Binder design against an Aquitalea DUF5329 protein

The target was the DUF5329 domain-containing protein from Aquitalea.

Target sequence: MSGDTMQKYGAALLLLVVQQALAMPTGVAGQEIQFLLDKIASSQCRFERSGSWYDAPTAVDHLKMKLDKAGDQVRSADDFIQGVASKSYLSGKPYHLACPGAPVQESALWLRAALKQYRQKH

Starting binder sequence: LREQLEKLLKEKMELSERKKLALEKKPGHFEKIMAKAFREKDEIKADFAGKLDGFKSVEELEDAINFYADLVLLSAESKLKKAHKKEKAAQ

Computed backbone of the complex, before any changes:
């Protein structure tokens, strides 16, 4: 009984993701945001939000959910960092990350540095 | 652990209510839409209360509540801006 319930809700979740796949910005903004998400996904960093620490795949999923809800408000990678990836909307607390061999820092600073380097090469 | 989680849930719901009331007092269409979206979180409060055994720490519950609230508020803001664009285009 629980296995059938889990599959039923899982199928509904997949349908929602497909319908919401069009929320990504197009063009340069979409390319840069995808780069930032890929940078997070391929990192060995741990990601902090509201006192809890997450691995990279989980952090990416959380940011994709926020990006989808923000919709047309995100028109650039800069908007993505400032409005989605930098802090909680409700509490105002900044997000943090810690990568191997480096001190804890705000996620926004790490992402802005990555975006700057990406733009210098493209 | 369960008693700490119940206390945190109560504290976060009280904080959410205070923010909702502050939004309702602000003049403007935007603030009223946001306050309405925040009030519709009563189902969320019941859902979190029923799932307390799934959280391993107070910080985990606090994060889940804050993250869900962020999703609701971001969605409400997006819908408001779309409605304003549609109204301006119709004029």
């Amino acid at each position: 009984m629980s296995g059938d319930t889990m599959q039923k809700y899982g199928a509904a979740l997949l349908l929602l993701v497909v319908q919401q796949a069009l929320a990504m910005p197009t063009g340069v903004a979409g390319q840069e945001i995808q780069f930032l998400l890929d940078k997070i996904a391929s990192s060995q960093c741990r990601f902090e939000r509201s006192g809890s620490w997450y691995d990279a795949p989980t952090a990416v999923d959380h940011l994709k959910m926020k990006l989808d809800k923000a919709g047309d408000q995100v028109r650039s990678a800069d908007d993505f960092i400032q409005g989605v990836a930098s802090k909680s909307y409700l509490s105002g607390k900044p997000y943090h990350l810690a990568c191997p061999g480096a001190p804890v820092q705000e996620s926004a600073l790490w992402l802005r540095a990555a975006l700057k380097q990406y733009r210098q090469k493209h | 652990l369960r008693e700490q989680l119940e206390k945190l849930l109560k504290e976060k719901m009280e904080l959410s209510e205070r923010k909702k009331l502050a939004l309702e007092k602000k003049p403007g269409h935007f603030e009223k839409i946001m306050a309405k979206a925040f009030r519709e979180k009563d189902e969320i409060k019941a859902d979190f209360a029923g799932k307390l055994d799934g959280f391993k720490s107070v910080e985990e519950l606090e994060d889940a509540i804050n993250f869900y609230a962020d999703l609701v508020l971001l969605s409400a803001e997006s819908k408001l801006k779309k409605a304003h664009k549609k109204e301006k285009a119709a004029q």

All structures and binding outcomes described here were computational predictions, and none was measured.

The first design changed the binder's aspartate 70, in helix 3, to glutamine, an edit predicted to be damaging. Asp70 had hydrogen-bonded to the target's Ser88 and to the backbone of its Tyr89 and Leu90. With glutamine, the binder could not be placed reliably, suggesting that this target loop suited a short, charged hydrogen-bond acceptor. The starting binder remained the incumbent, the best design so far.

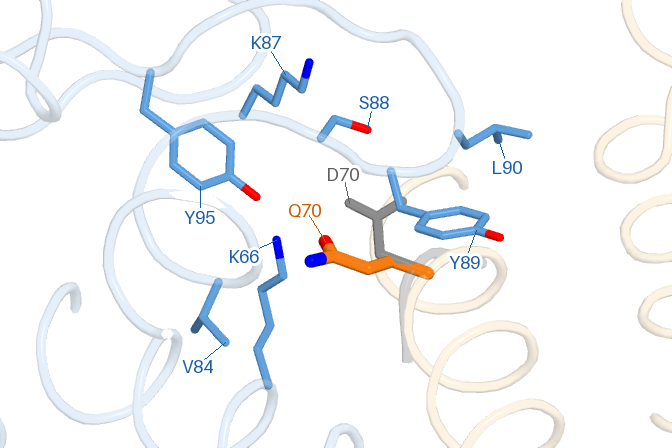
Aspartate 70 (gray) to glutamine (orange), overlaid on the earlier pose, with target residues including Ser88, Tyr89 and Leu90 in blue. The close-ups each come from a single predicted structure, whose polar contacts are dashed; only those that persist from model to model count as bonds in the text.

Changing glutamate 62 to arginine, also in helix 3, was predicted to be damaging. Glu62 had only grazed the target's Lys93, and the variant had no dependable binding arrangement. Reversing the charge beside a lysine probably introduced repulsion.

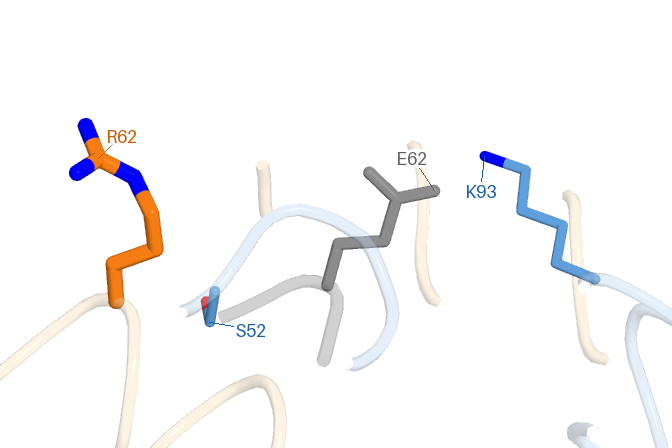
Glutamate 62 to arginine, overlaid on the earlier pose, with target Ser52 and Lys93.

Tyrosine 68 to glutamate, in the same helix, was predicted to be advantageous. Neither side chain touched the target consistently, but the binder's Asn66 gained a hydrogen bond to the target's Ser50, so the benefit may have been indirect. This design became the incumbent.

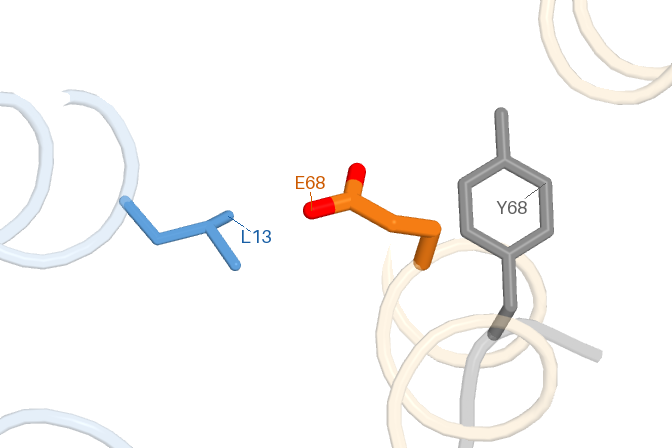
Tyrosine 68 to glutamate, with target Leu13.

The helix 3 edit leucine 74 to arginine was predicted to be severely damaging. Leu74 had rested against the target's Lys66, Lys69 and Tyr89, whereas arginine yielded no convincing complex. Lysine has a hydrocarbon stem beneath its charged tip, and leucine probably used those stems while arginine was repelled by the tips.

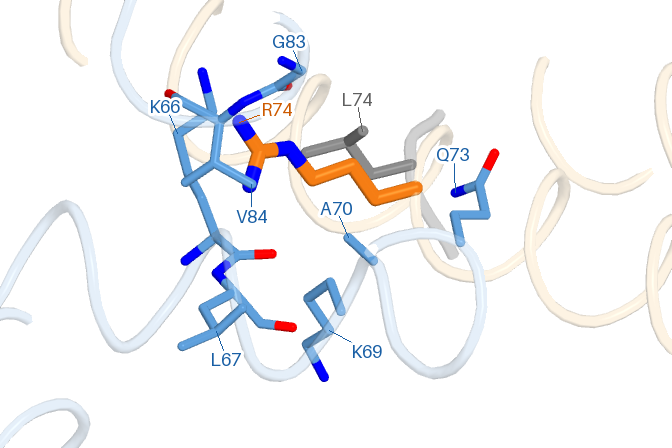
Leucine 74 to arginine, overlaid on the earlier pose, with target residues including Lys66, Lys69 and Gln73.

In helix 2, lysine 51 to methionine was predicted to be highly damaging. The binder's placement became uncertain, although Lys51 had made no lasting contact with the target. The contacts did not explain this result.

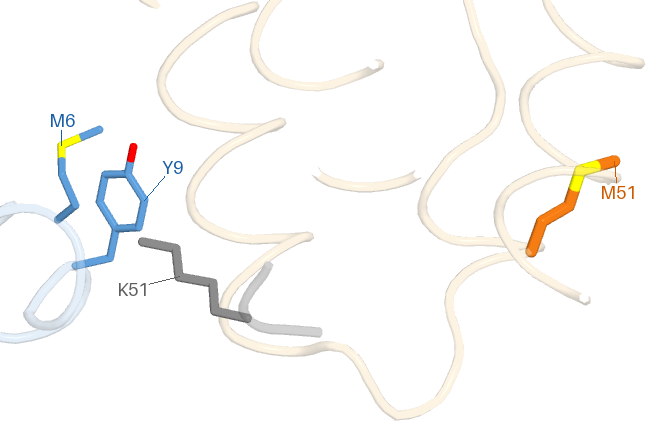
Lysine 51 to methionine, overlaid on the earlier pose, with target Met6 and Tyr9.

Back in helix 3, leucine 71 to lysine was predicted to be strongly damaging. Leu71 had nestled against Met65, Lys66 and Lys69 on a target helix, and no reliable fit emerged without it. The edit likely traded nonpolar packing for repulsion between like charges.

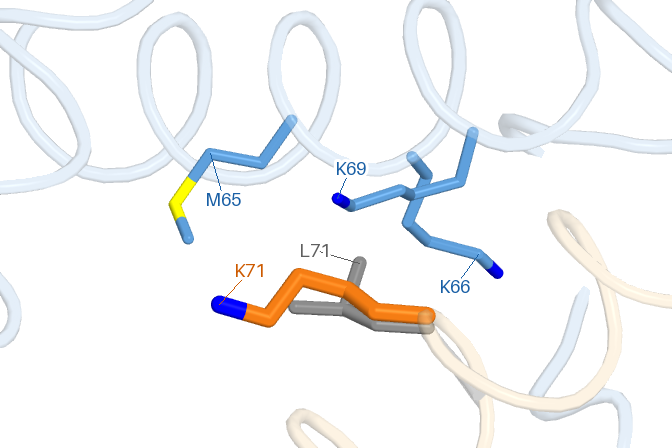
Leucine 71 to lysine, overlaid on the earlier pose, with target Met65, Lys66 and Lys69.

A design changing lysine 19 to proline, in helix 1, was predicted to be damaging. Lys19 had brushed the target's Leu90; proline made no steady contact, and the binder's Ala69 also lost its packing against Leu90. Proline lacks the backbone hydrogen-bond donor that a helix uses, so it may have distorted this region.

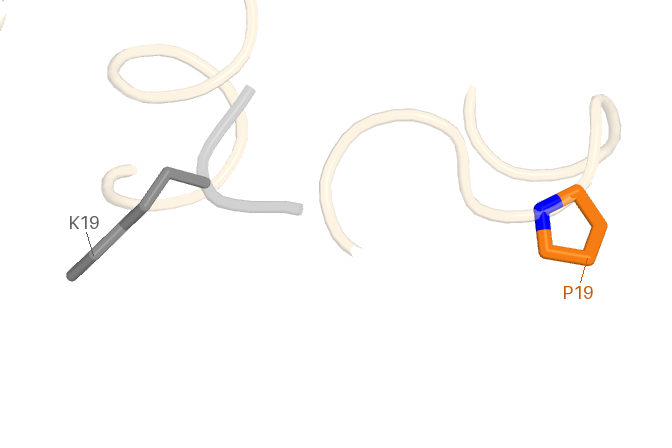
Lysine 19 to proline, with the old binder overlaid on the new pose and no target residue close enough to draw.

Leucine 74 to asparagine was predicted to be very damaging. Replacing the leucine that lay against the target's Lys66, Lys69 and Tyr89 again left the complex unresolved. Since asparagine is neutral, repulsion alone could not explain both edits at this position, and lost hydrophobic packing was the likelier common cause.

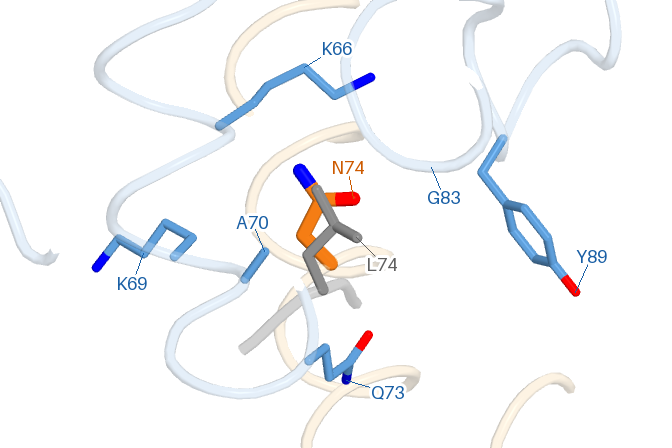
Leucine 74 to asparagine, with target residues including Lys66, Lys69 and Tyr89.

For aspartate 47 to arginine, in helix 2, the predicted effect was severely damaging. Asp47 had no regular partner on the target, yet the variant could not be positioned with confidence. Added positive charge may have mattered, but no contact accounted for the loss.

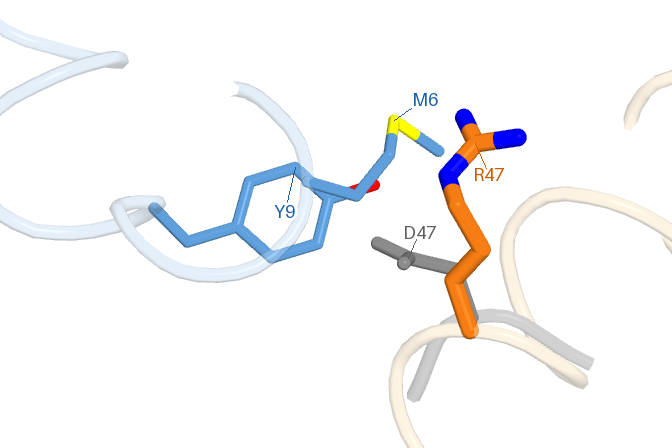
Aspartate 47 to arginine, overlaid on the earlier pose, with target Met6 and Tyr9.

Lysine 41 to methionine, also in helix 2, was predicted to be highly advantageous. Neither residue engaged the target steadily, so the contacts left the gain unexplained. Met41 joined Glu68 in the new incumbent.

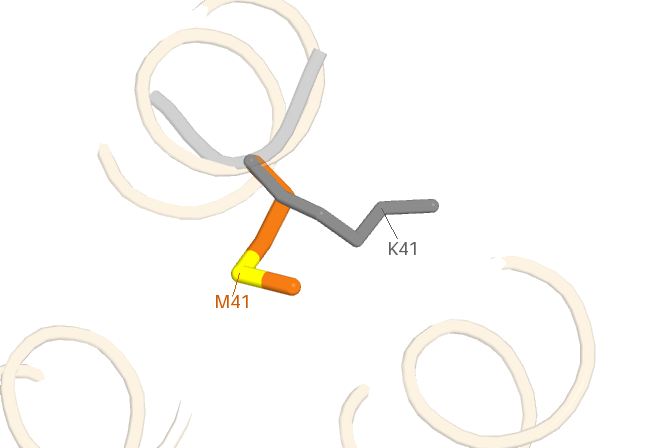
Lysine 41 to methionine, with no target residue close enough to draw.

Changing glutamate 62 to methionine was predicted to be strongly damaging. In this incumbent, Glu62 formed a salt bridge with the target's Lys93, which methionine could not replace. The binder's Asn66 shifted from target Ser50 to Ser88 and Leu90, its Ala69 left target Leu90, and its Asp70 lost a salt bridge to target Lys66. Together with the arginine edit, this suggested that a negative charge here helped align the interface.

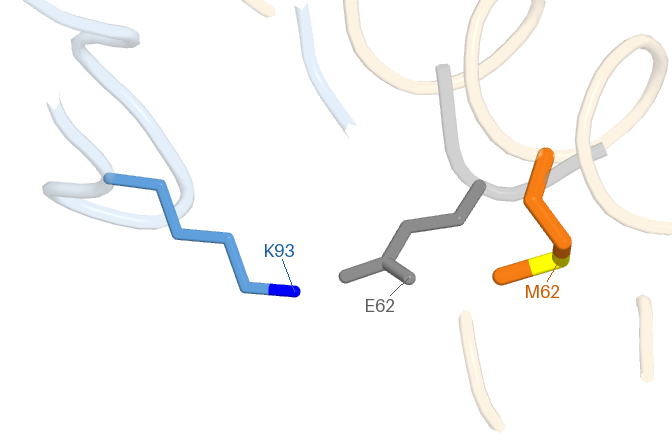
Glutamate 62 to methionine, with target Lys93.

The neighbouring edit, aspartate 63 to serine, was predicted to be tolerated, with essentially no change. Asp63 had lain against the target's Arg49, Ser50, Ser52 and Tyr54, forming a salt bridge to Arg49 and a hydrogen bond to Tyr54. Serine hydrogen-bonded to both of those partners, while the binder's Glu59 gained contacts with target Gly51 and Ser52. These interactions may have offset the lost salt bridge, but the incumbent kept Asp63.

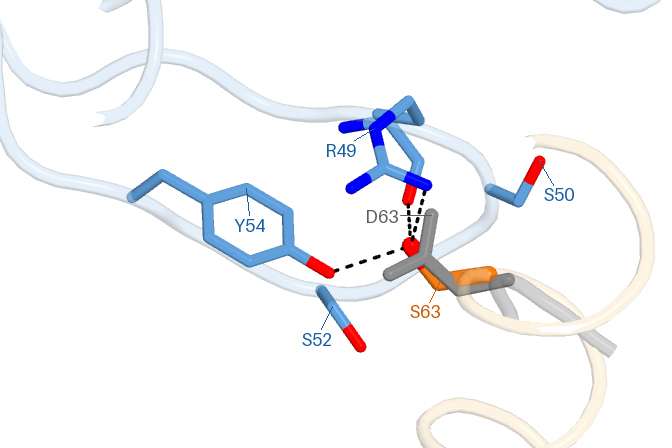
Aspartate 63 to serine, with target Arg49, Ser50, Ser52 and Tyr54.

Further along helix 3, glutamate 77 to glutamine was predicted to be damaging. Glutamine still touched the target's Gln73 and Tyr89 but lost the hydrogen bond to Tyr89, perhaps because an amide is a weaker acceptor than a carboxylate. The binder's Leu15 and Lys19 also parted from target Leu90, and its Glu62 lost the salt bridge to target Lys93.

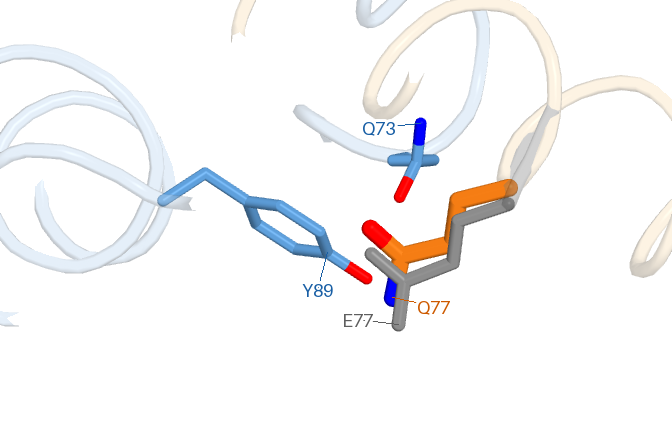
Glutamate 77 to glutamine, with target Gln73 and Tyr89.

Aspartate 70 to proline was predicted to be severely damaging. The incumbent's Asp70 combined hydrogen bonds to the target's Ser88, Tyr89 and Leu90 with a salt bridge to its Lys66. No trustworthy arrangement was found with proline, whose side chain could supply none of these bonds and may also have bent helix 3.

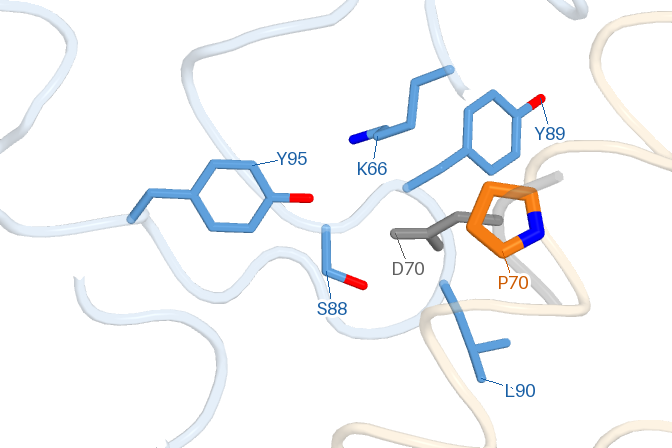
Aspartate 70 to proline, overlaid on the earlier pose, with target residues including Lys66, Ser88, Tyr89 and Leu90.

With glutamate 77 to leucine, the predicted effect was highly damaging. Packing against the target's Gln73 and Tyr89 and the hydrogen bond to Tyr89 gave way to a backbone hydrogen bond to Gln73. As with glutamine, the binder lost contacts elsewhere with target Leu90 and Lys93. Leucine's larger penalty plausibly reflected losing the local packing as well as the polar tip.

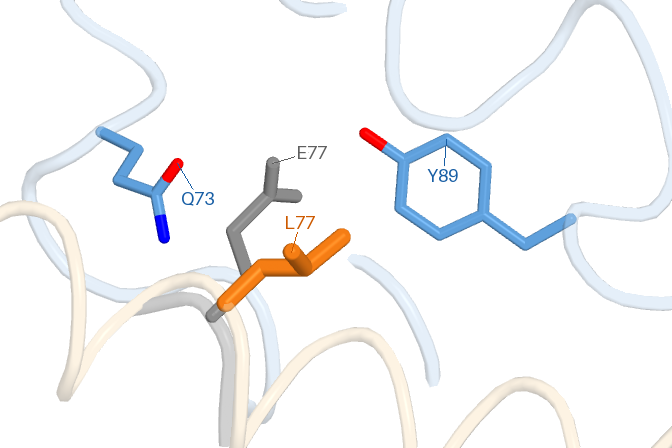
Glutamate 77 to leucine, with target Gln73 and Tyr89.

Leucine 71 to arginine was predicted to be very damaging. Where leucine had fitted against the target's Met65, Lys66 and Lys69, arginine left the binding geometry uncertain, as lysine had. Both replacements were positive, so the cost of charge could not be separated from that of losing leucine's shape.

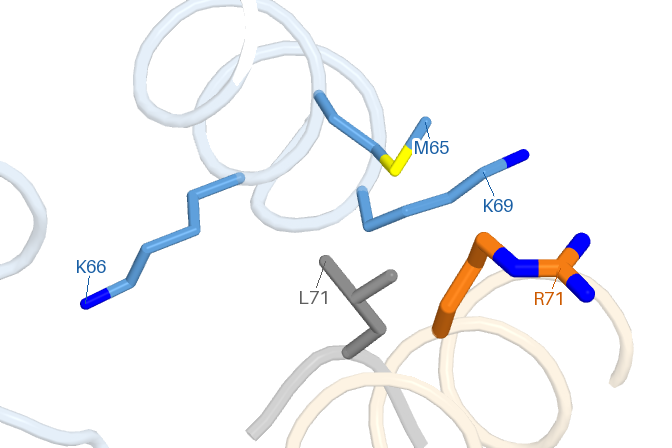
Leucine 71 to arginine, with target Met65, Lys66 and Lys69.

In helix 1, proline 27 to tyrosine was predicted to be strongly advantageous. Neither residue held a contact with the target. Elsewhere, the binder's Lys12 gained packing against target Leu90, while its Lys81 lost a hydrogen bond to target Gln73. Removing proline may have let helix 1 settle differently, though the contacts did not establish this. The design became the incumbent.

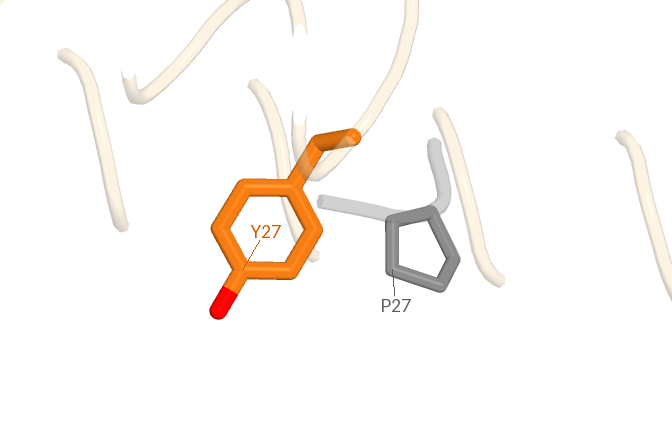
Proline 27 to tyrosine, with no target residue close enough to draw.

Changing leucine 15 to tryptophan, in the same helix, was predicted to be severely damaging. Tryptophan kept the packing against the target's Leu90 and added a hydrogen bond to its backbone. However, the binder's Lys12 lost contact with Leu90, and its Leu74 with target Ala70. The bulky ring may have displaced the binder enough to outweigh the new bond.

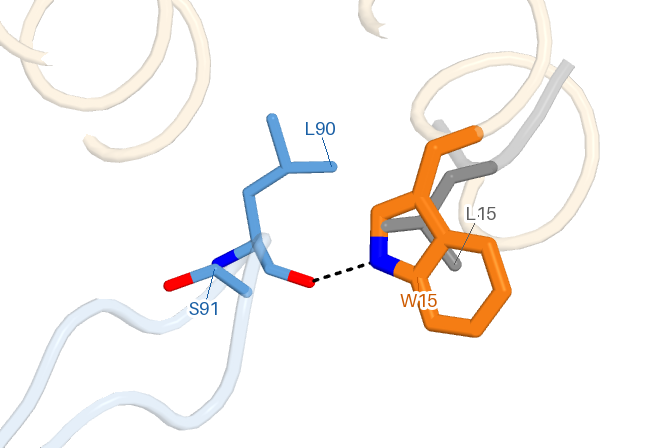
Leucine 15 to tryptophan, with target Leu90 and Ser91.

Lysine 19 to histidine was predicted to be tolerated, leaving the design about level with the incumbent. Histidine retained contact with the target's Leu90, hydrogen-bonded to its backbone and also reached target Tyr89. The extra contacts brought no clear gain, and Lys19 stayed.

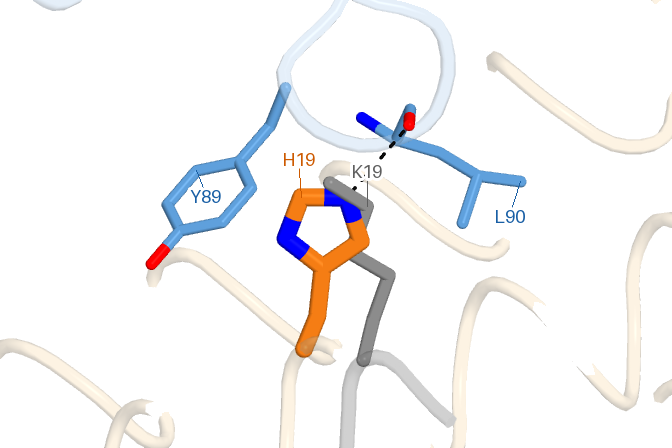
Lysine 19 to histidine, with target Tyr89 and Leu90.

The best design overall carried tyrosine 68 to glutamate, lysine 41 to methionine and proline 27 to tyrosine. It was predicted to be far better than the start, with a confidently modelled interface.

Final binder sequence: LREQLEKLLKEKMELSERKKLALEKKYGHFEKIMAKAFREMDEIKADFAGKLDGFKSVEELEDAINFEADLVLLSAESKLKKAHKKEKAAQ

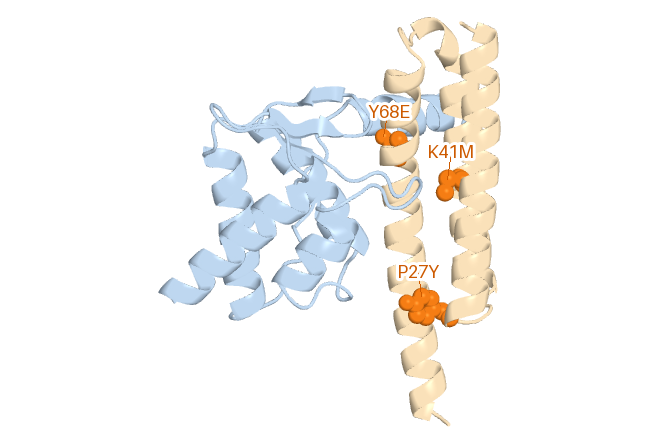
The final complex, with the target pale blue, the binder pale orange and the changed side chains Tyr27, Met41 and Glu68 as orange spheres.

The predictions favored an interface carried by binder helix 3. Its Leu71 and Leu74 supplied nonpolar packing around the target's Lys66 and Lys69, with Phe67, which was never edited, alongside. Acidic side chains were preferred at binder Glu62, facing target Lys93; at Asp70, joining target Lys66 and the loop from Ser88 to Leu90; and at Glu77, facing target Tyr89. Binder position 63 accepted either aspartate or serine, both of which bonded to target Arg49 and Tyr54. Helix 1 covered the target's Leu90, with leucine preferred at binder position 15 and lysine or histidine at 19.

The predictions disfavored positive charge at binder positions 62, 71 and 74, a small polar residue at 74, neutral replacements at 62, 70 and 77, tryptophan's bulk at 15, and proline at 19 or 70. Every gain came from a position without steady target contact, but so did the large losses at 47 and 51. The favored approach was therefore to preserve the leucines and acids of the binding face and test changes elsewhere one at a time.